Target, dihydroneopterin aldolase from Gammaproteobacteria: MTKTAITSLQIRQLELRVHLGWPDIERQHEQTVLLDADIFFPAPPKACTTDHLDDTLCYSALINALREYLQTRKFHLIEHLTHEIYQLIRSHLPVKSHLTVRVTKHPEIQGLTGGIQFSYSDD

Starting nanobody, numbered sequentially along the chain: EVQLVESGGGVVQPGGSLRLSCAASGSTISGQLLAWYRQAPGKQRELVALIFRNGRTNSADSVKGRFTISRVNAKDTVYLQMNSLRPEDTALYYCYMHLASEDYYRPYWGQGTLVTVSS

Computed backbone of the complex, before any changes:
Amino acid sequence: MTKTAITSLQIRQLELRVHLGWPDIERQHEQTVLLDADIFFPAPPKACTTDHLDDTLCYSALINALREYLQTRKFHLIEHLTHEIYQLIRSHLPVKSHLTVRVTKHPEIQGLTGGIQFSYSDD
Amino acid sequence: EVQLVESGGGVVQPGGSLRLSCAASGSTISGQLLAWYRQAPGKQRELVALIFRNGRTNSADSVKGRFTISRVNAKDTVYLQMNSLRPEDTALYYCYMHLASEDYYRPYWGQGTLVTVSS
């Protein structure tokens, strides 16, 4: 039977307000980072055939949880921020799913037009 | 049917302590995302503390060092130990669990337990 379809949910360029930076003054003010996440399900979610909300990841609940978590924390390094975002998204997913998280910040560095991105992924 | 029932709220003087309990039925809490939220009158709901699925805990900056989230899997119970309480901690406290399995994704909320900190 057809259990071989590859299915994914992708968060693309979600703006998150964070307190991030090694210098205290940078970290004291909110900055915008961009979140990209790729979620591969171990099998097609039941929602593909049932059209029921409980049969797939509720991305609204996930995004709300991300914002609520981040507003209560400050971060020095993009690596740590990315790892914390990864852990929170991971906590909303089944064990067998595959998750990649990428976070982009735009430091004021001459010529760096695409920003700095850190990626954290399952094997 | 999964249910979360909070208890342990009450009236306490500033500087006092309370321990909130949240009993889950209809599901295990083991390996799930768990949290406590609070909502004061006229304010937005605030995430107070959580346990990630890997078991690591975290508390909001406003309660860091004063509040501790914990769990006892054998009792399917989540706790919030609140110390050094302040009037601004007055709120309705909600237990939260996000259940995630291959076939099922669902947030569950308790009904809330009231904490009042006043002299």

Every structure and every effect on binding described here was predicted by computation, not measured.

## Variant 1: binder Leu33 and Phe52

With p.Leu33Gln/p.Phe52Asp, the nanobody ranked far lower than its parent, the starting design. Leu33 in CDR1 had rested against the target's Leu88 and Ser91, and Phe52 in CDR2 against its Tyr69, Gln87 and Leu88. The variant had no reliable pose. Polar and charged groups probably made a poor cover for this largely hydrophobic helical surface, though neither swap could be blamed alone.

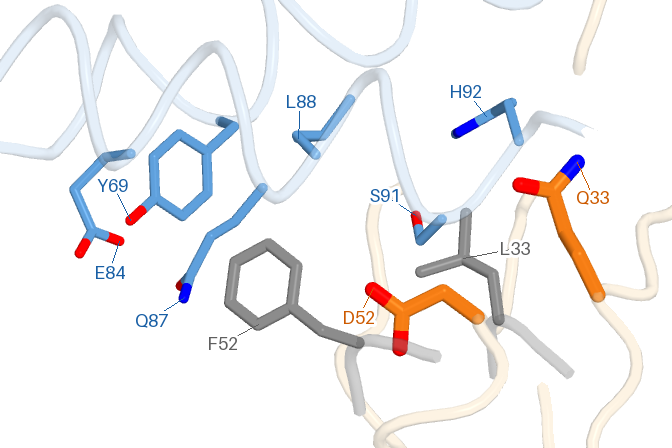
The p.Leu33Gln/p.Phe52Asp swaps near target Tyr69, Gln87, Leu88 and Ser91, with old side chains gray, new ones orange and target residues blue. The close-ups each come from a single predicted structure, whose polar contacts are dashed; the text counts only contacts that most of the models share.

## Variant 2: binder Arg53

The CDR2 swap p.Arg53Thr gave a much poorer predicted binder. Arg53 had touched the target's Ser91, bonded to it through its own backbone, and hydrogen-bonded to the backbone of target Leu93. Threonine's shorter reach may have mattered in this parent, but without a dependable pose the cause stayed uncertain.

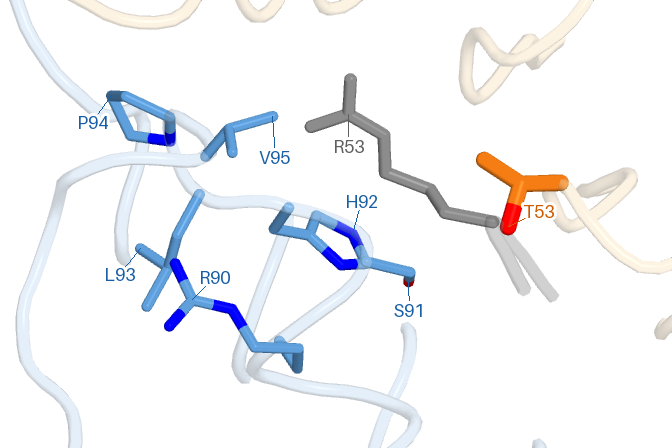
The p.Arg53Thr swap beside target Ser91 and Leu93.

## Variant 3: binder Phe52

On its own, p.Phe52Tyr scored far below the parent. It added only a hydroxyl to the ring that had lain against target Tyr69, Gln87 and Leu88, yet the model could no longer place the nanobody with confidence. The site plausibly lacked either room or a hydrogen-bond partner for that group.

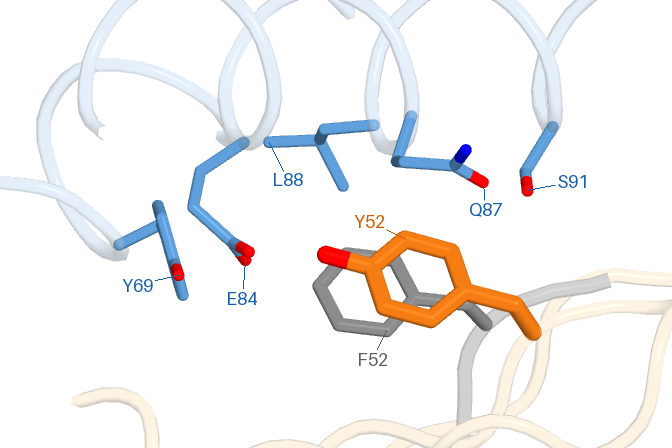
The p.Phe52Tyr swap among target Tyr69, Gln87 and Leu88.

## Variant 4: binder Phe52 and Tyr105

The pair p.Phe52Tyr/p.Tyr105Phe was much less likely to bind, by the model. In CDR3, Tyr105 had contacted target Thr56, Leu57 and Pro94 and shared a backbone-to-backbone hydrogen bond with target Asp54. Again no trustworthy pose emerged. Since Tyr52 alone had produced a large drop, this said little about Phe105 beyond its failure to compensate.

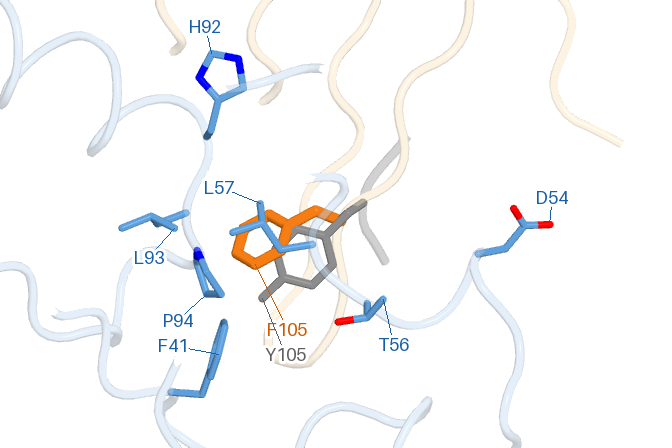
The p.Tyr105Phe swap near target Asp54, Thr56, Leu57 and Pro94.

## Variant 5: binder Asn58

The single swap p.Asn58Ser ranked higher than the parent. This CDR2 asparagine had leaned on the target's Tyr69 and Arg73, whereas serine formed a hydrogen bond to Arg73. A compact hydroxyl seemed better placed to meet that residue than the longer amide. Farther off, binder Tyr104 came into contact with target Asp54. This variant became the parent.

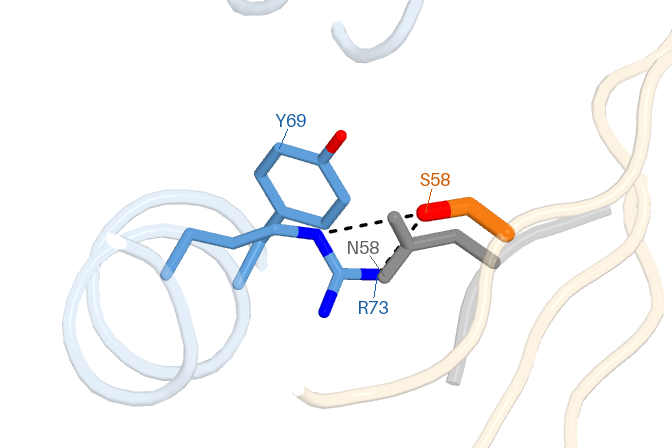
The p.Asn58Ser swap beside target Tyr69 and Arg73.

## Variant 6: binder His98 and Tyr105

Two CDR3 swaps, p.His98Tyr/p.Tyr105Gln, made a better predicted binder. His98 had touched only the target's His92. Tyrosine kept that contact, extended to target Cys58 and Ala61, and hydrogen-bonded to the Cys58 backbone. Gln105 gave up contact with target Asp55 but kept the backbone bond to Asp54 and the packing against Thr56, Leu57 and Pro94, while adding a bond to the Leu57 backbone.

Elsewhere, binder Pro107 settled against target Cys58 and Ala61, binder Ser58 bonded to target Tyr69, and binder Glu102 left target Pro42. Both new side chains appeared to satisfy exposed backbone groups in the target loop, so the credit could not be divided. Both were carried forward.

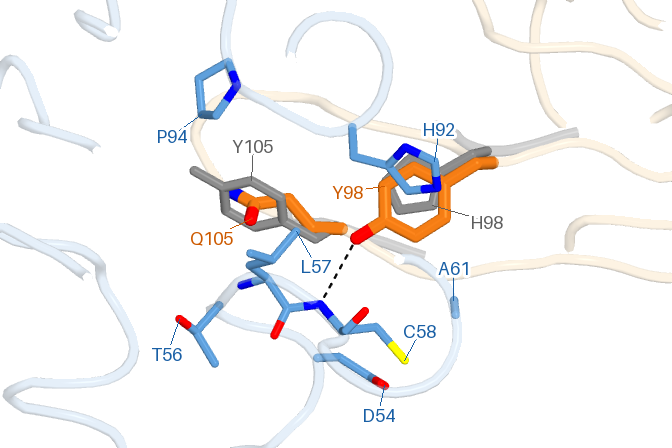
The p.His98Tyr/p.Tyr105Gln swaps near target Asp54, Leu57, Cys58, Ala61 and His92.

## Variant 7: binder Leu99

After p.Leu99Ile, the design scored level with the parent. Neither side chain at this CDR3 position made lasting contact with the target, which would explain the indifference. Binder Ala100 gained a contact with target Leu93, while binder Leu33 lost one with target Leu88. The parent was retained.

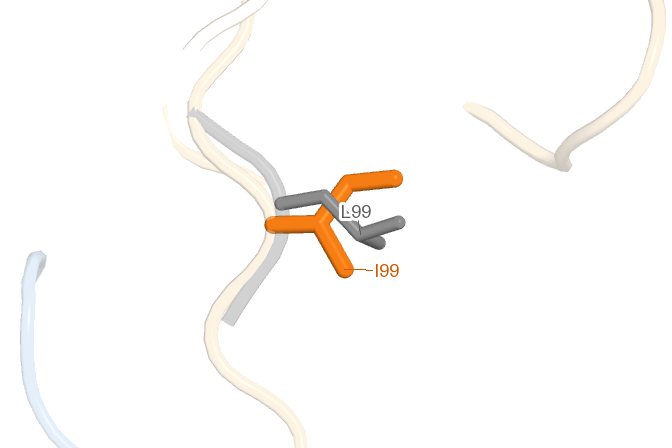
The p.Leu99Ile swap, with no target residue close enough to be drawn.

## Variant 8: binder Leu50 and Tyr98

Combining p.Leu50Gln/p.Tyr98Trp ranked far worse. Leu50 in CDR2 had packed against target Tyr69, and Tyr98 had bridged target Cys58, Ala61 and His92. No reliable pose remained. Glutamine may have been too polar for the aromatic contact, and tryptophan was bulkier and lacked the hydroxyl suited to the Cys58 backbone. Either could have been responsible.

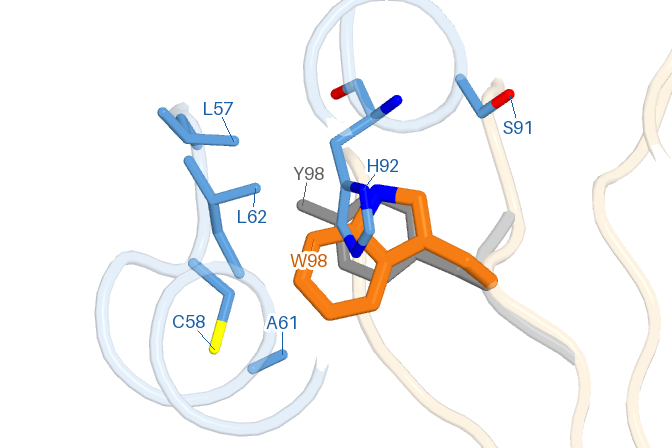
The p.Tyr98Trp swap, laid onto the parent's pose, near target Cys58, Ala61 and His92.

## Variant 9: binder Tyr104 and Arg106

By the model, p.Tyr104Arg/p.Arg106Ser was more likely to bind than the parent. Both CDR3 residues had pressed against the target's Asp54, Tyr104 with a hydrogen bond and Arg106 with a salt bridge, and their replacements only grazed it. Those losses did not explain the gain. In the framework, however, binder Leu47 picked up target Thr72 and binder Asp61 picked up target Arg73, so a looser hold on Asp54 may have let the nanobody sit better. This became the new parent.

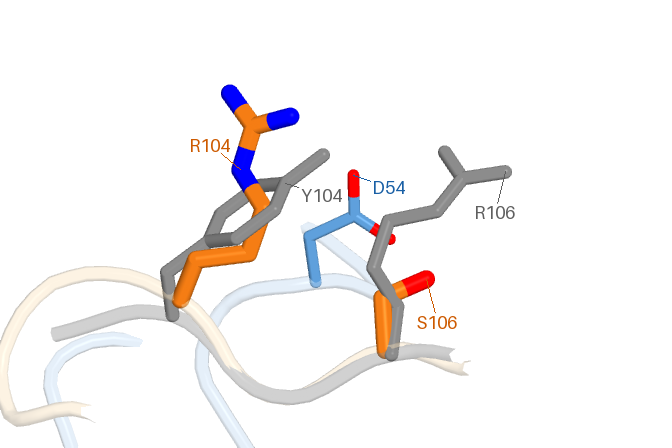
The p.Tyr104Arg/p.Arg106Ser swaps beside target Asp54.

## Variant 10: binder Phe52 and Arg56

The CDR2 pair p.Phe52Val/p.Arg56Tyr scored far below the parent. Valine still reached target Gln87 but lost Tyr69 and Leu88. Tyr56 replaced a salt bridge to target Glu84 with a hydrogen bond and packing. Binder Leu47 also came away from target Glu68 and Thr72, and binder Ser59 lost its backbone bond to target Arg73.

New contacts, including a salt bridge from binder Asp61 to target Arg73, did not make up for this. An underfilled site at position 52 was a likely cause, although the lost charge pair could also have contributed.

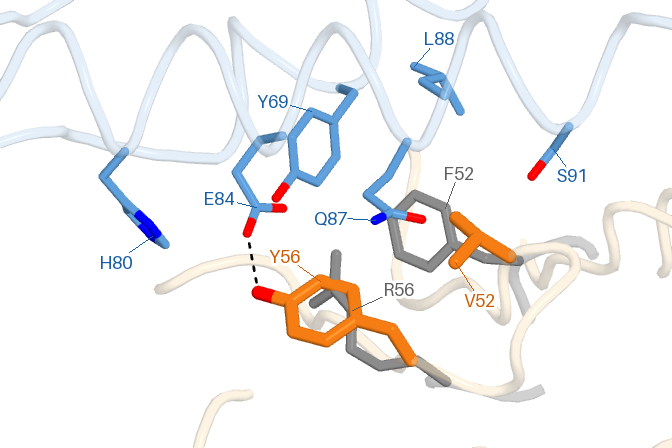
The p.Phe52Val/p.Arg56Tyr swaps near target Tyr69, Glu84, Gln87 and Leu88.

## Variant 11: binder Phe52 and Gln105

A much poorer predicted binder came from p.Phe52Gly/p.Gln105Ser. Glycine removed the ring that had covered target Tyr69, Gln87 and Leu88, and serine was probably too short to copy glutamine's bond to the target's Leu57 backbone. The model found no convincing pose. The result fitted the earlier losses at position 52 and left the cost of Ser105 unknown.

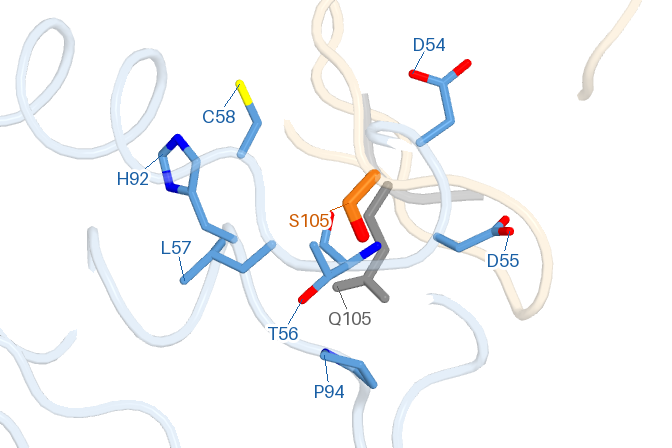
The p.Gln105Ser swap, laid onto the parent's pose, near target Asp54, Thr56 and Leu57.

## Variant 12: binder Gln32 and Ser106

With p.Gln32Arg/p.Ser106Arg, the ranking was essentially unchanged. Position 32 in CDR1 had no persistent target contact with either residue. The restored Arg106 lay against target Asp54 but did not recover its salt bridge, suggesting that this contact by itself was worth little. Neither swap was kept.

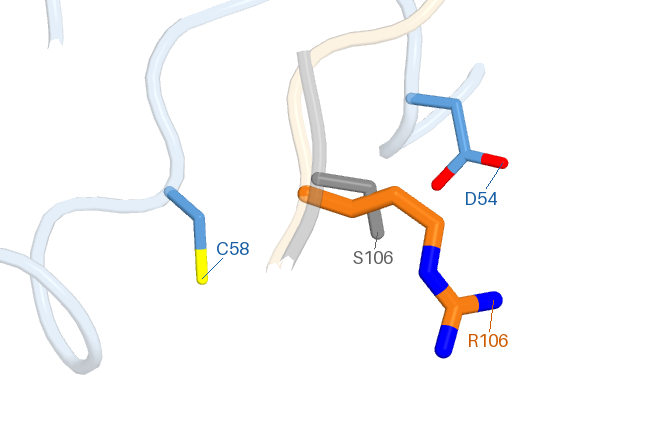
The p.Ser106Arg swap near target Asp54 and Cys58.

## Variant 13: binder Asn54 and Ala100

The variant p.Asn54Ser/p.Ala100Ile was about as likely to bind as the parent, by the model. In CDR2, the shorter serine lost asparagine's hydrogen bond to target Gln87. In CDR3, isoleucine packed against target His92 and Leu93, which alanine had only brushed. The loss and gain may have cancelled, or both may have been minor. The parent stood.

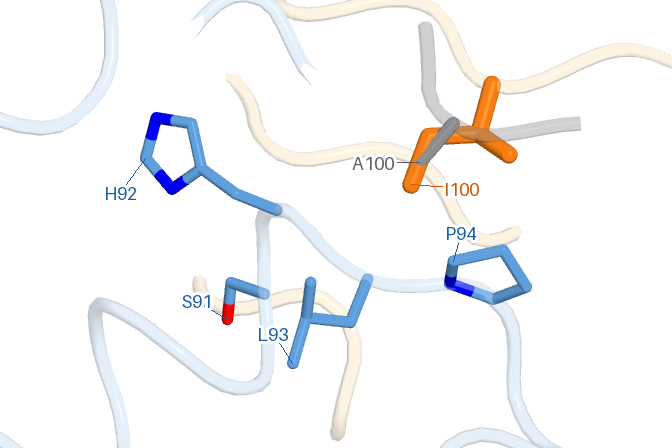
The p.Ala100Ile swap beside target His92 and Leu93.

## Variant 14: binder Arg104 and Gln105

Together, p.Arg104Ile/p.Gln105Tyr ranked lower than the parent. Ile104, like the arginine, scarcely reached target Asp54. Tyr105 kept the backbone bond to Asp54 and spread onto target Phe41, Asp55 and Pro94, but lost the bond to the Leu57 backbone. Binder Ser106 gained a hydrogen bond to target Asp54. Broader packing may have been a poor trade for glutamine's bond, though removing a positive charge near an acidic loop could also have counted.

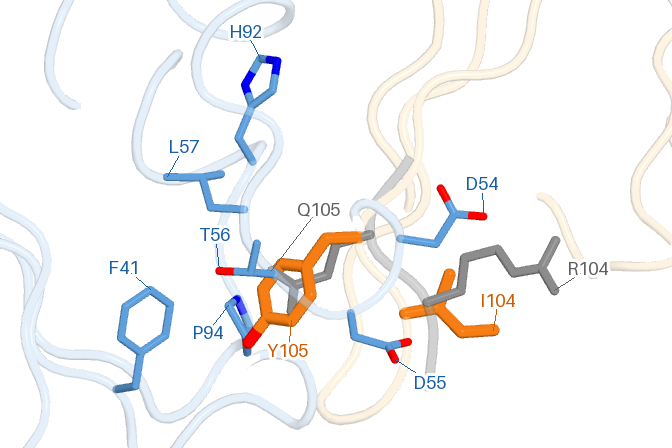
The p.Arg104Ile/p.Gln105Tyr swaps near target Phe41, Asp54, Leu57 and Pro94.

## Variant 15: binder Arg53

Made on the current parent, p.Arg53Thr scored about the same as that parent. Threonine kept the backbone bond and packing with target Ser91, added another hydrogen bond to it, and lost the bond to the Leu93 backbone. The same swap had caused a large drop in variant 2, so the need for arginine depended on context. Perhaps the intervening swaps had made the interface more tolerant. Arg53 stayed.

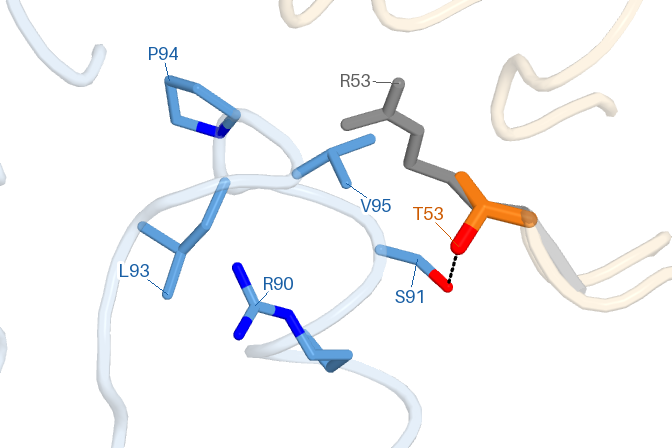
The p.Arg53Thr swap next to target Ser91 and Leu93.

## Variant 16: binder Tyr96

At the base of CDR3, p.Tyr96His ranked far worse. Tyr96 had made only glancing contact with target Ala61 and His92, yet the variant had no dependable pose. Direct contacts did not account for so large an effect. The tyrosine may have supported the shape of CDR3 or neighboring binder side chains.

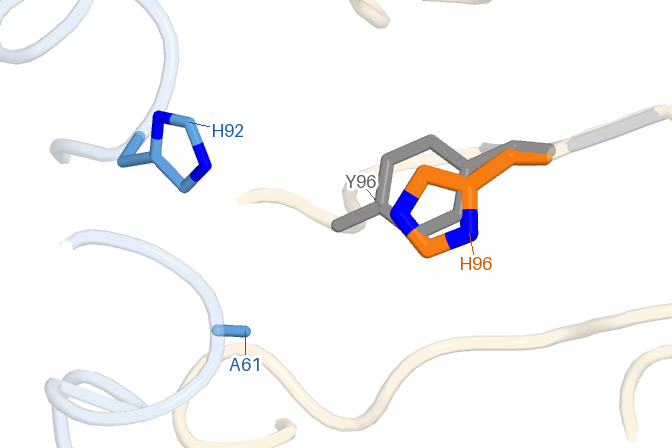
The p.Tyr96His swap, laid onto the parent's pose, near target Ala61 and His92.

## Variant 17: binder Asn54 and Gln105

The swaps p.Asn54Asp/p.Gln105Phe yielded a poorer predicted binder. Aspartate lost the hydrogen bond to target Gln87. Phe105 lay across target Phe41, Asp55, Thr56, Leu57 and Pro94, but the bonds to the target's Asp54 and Leu57 backbones were gone. Binder Glu102 and Asp103 reached target Pro42 and Lys46, while the framework contacts gained in variant 9 disappeared. As in variant 14, a ring at 105 accompanied more packing and a lower rank, though the second swap again prevented a firm attribution.

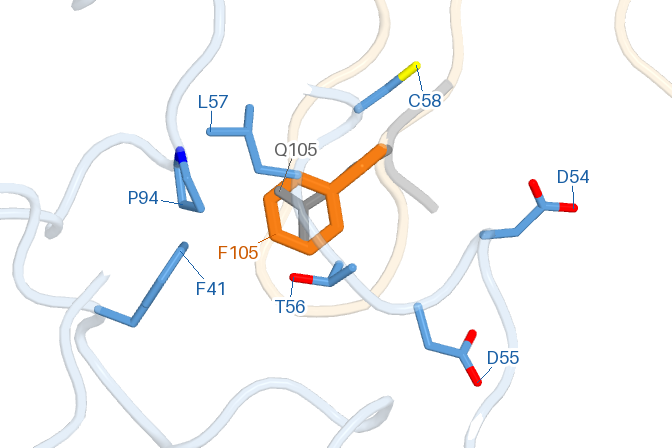
The p.Asn54Asp/p.Gln105Phe swaps, showing position 105 near target Phe41, Asp54, Leu57 and Pro94.

## The resulting design

Variant 9 was the best overall, carrying p.Asn58Ser/p.His98Tyr/p.Tyr104Arg/p.Tyr105Gln/p.Arg106Ser. It ranked far above the start and had a confidently predicted interface.

Final sequence: EVQLVESGGGVVQPGGSLRLSCAASGSTISGQLLAWYRQAPGKQRELVALIFRNGRTSSADSVKGRFTISRVNAKDTVYLQMNSLRPEDTALYYCYMYLASEDRQSPYWGQGTLVTVSS

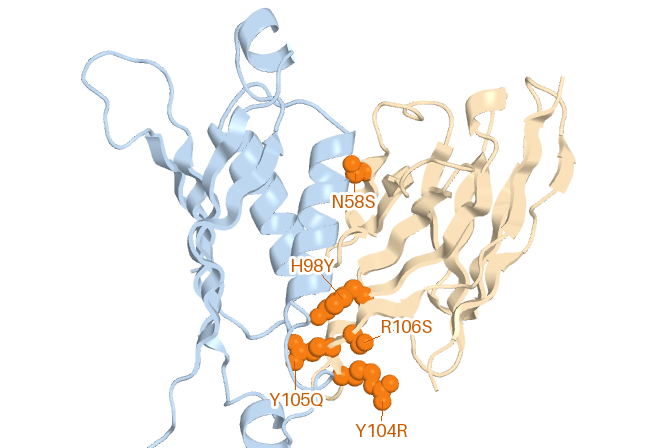
The final complex, with the target pale blue, the binder pale orange and side chains that differ from the start as orange spheres.

## What the predictions favored

On the target's helices, the predictions favored hydrophobic cover of Tyr69 and Leu88 by binder Phe52, Leu33 and Leu50. Every variant that replaced Phe52 fell sharply, even with tyrosine alone, whereas the leucines were changed only in pairs. Polar partners surrounded this patch: a small hydroxyl at binder 58 for target Arg73, binder Arg56 for target Glu84, and binder Tyr37 and Arg45 for target Glu68. Framework residues Leu47, Ala60 and Asp61 met target Thr72.

Along the target loop from Asp54 to Cys58, the predictions favored side chains able to hydrogen-bond to its backbone, namely binder Tyr98 and Gln105, which were introduced together. Close side-chain contact with target Asp54 appeared dispensable. Binder positions 32, 54, 99, 100 and 106 tolerated some change, and position 53 did so only in the improved design.

The predictions argued against replacing binder Phe52, against histidine in place of the seemingly peripheral Tyr96 and, less conclusively, against trading Gln105 for an aromatic ring simply to cover more surface.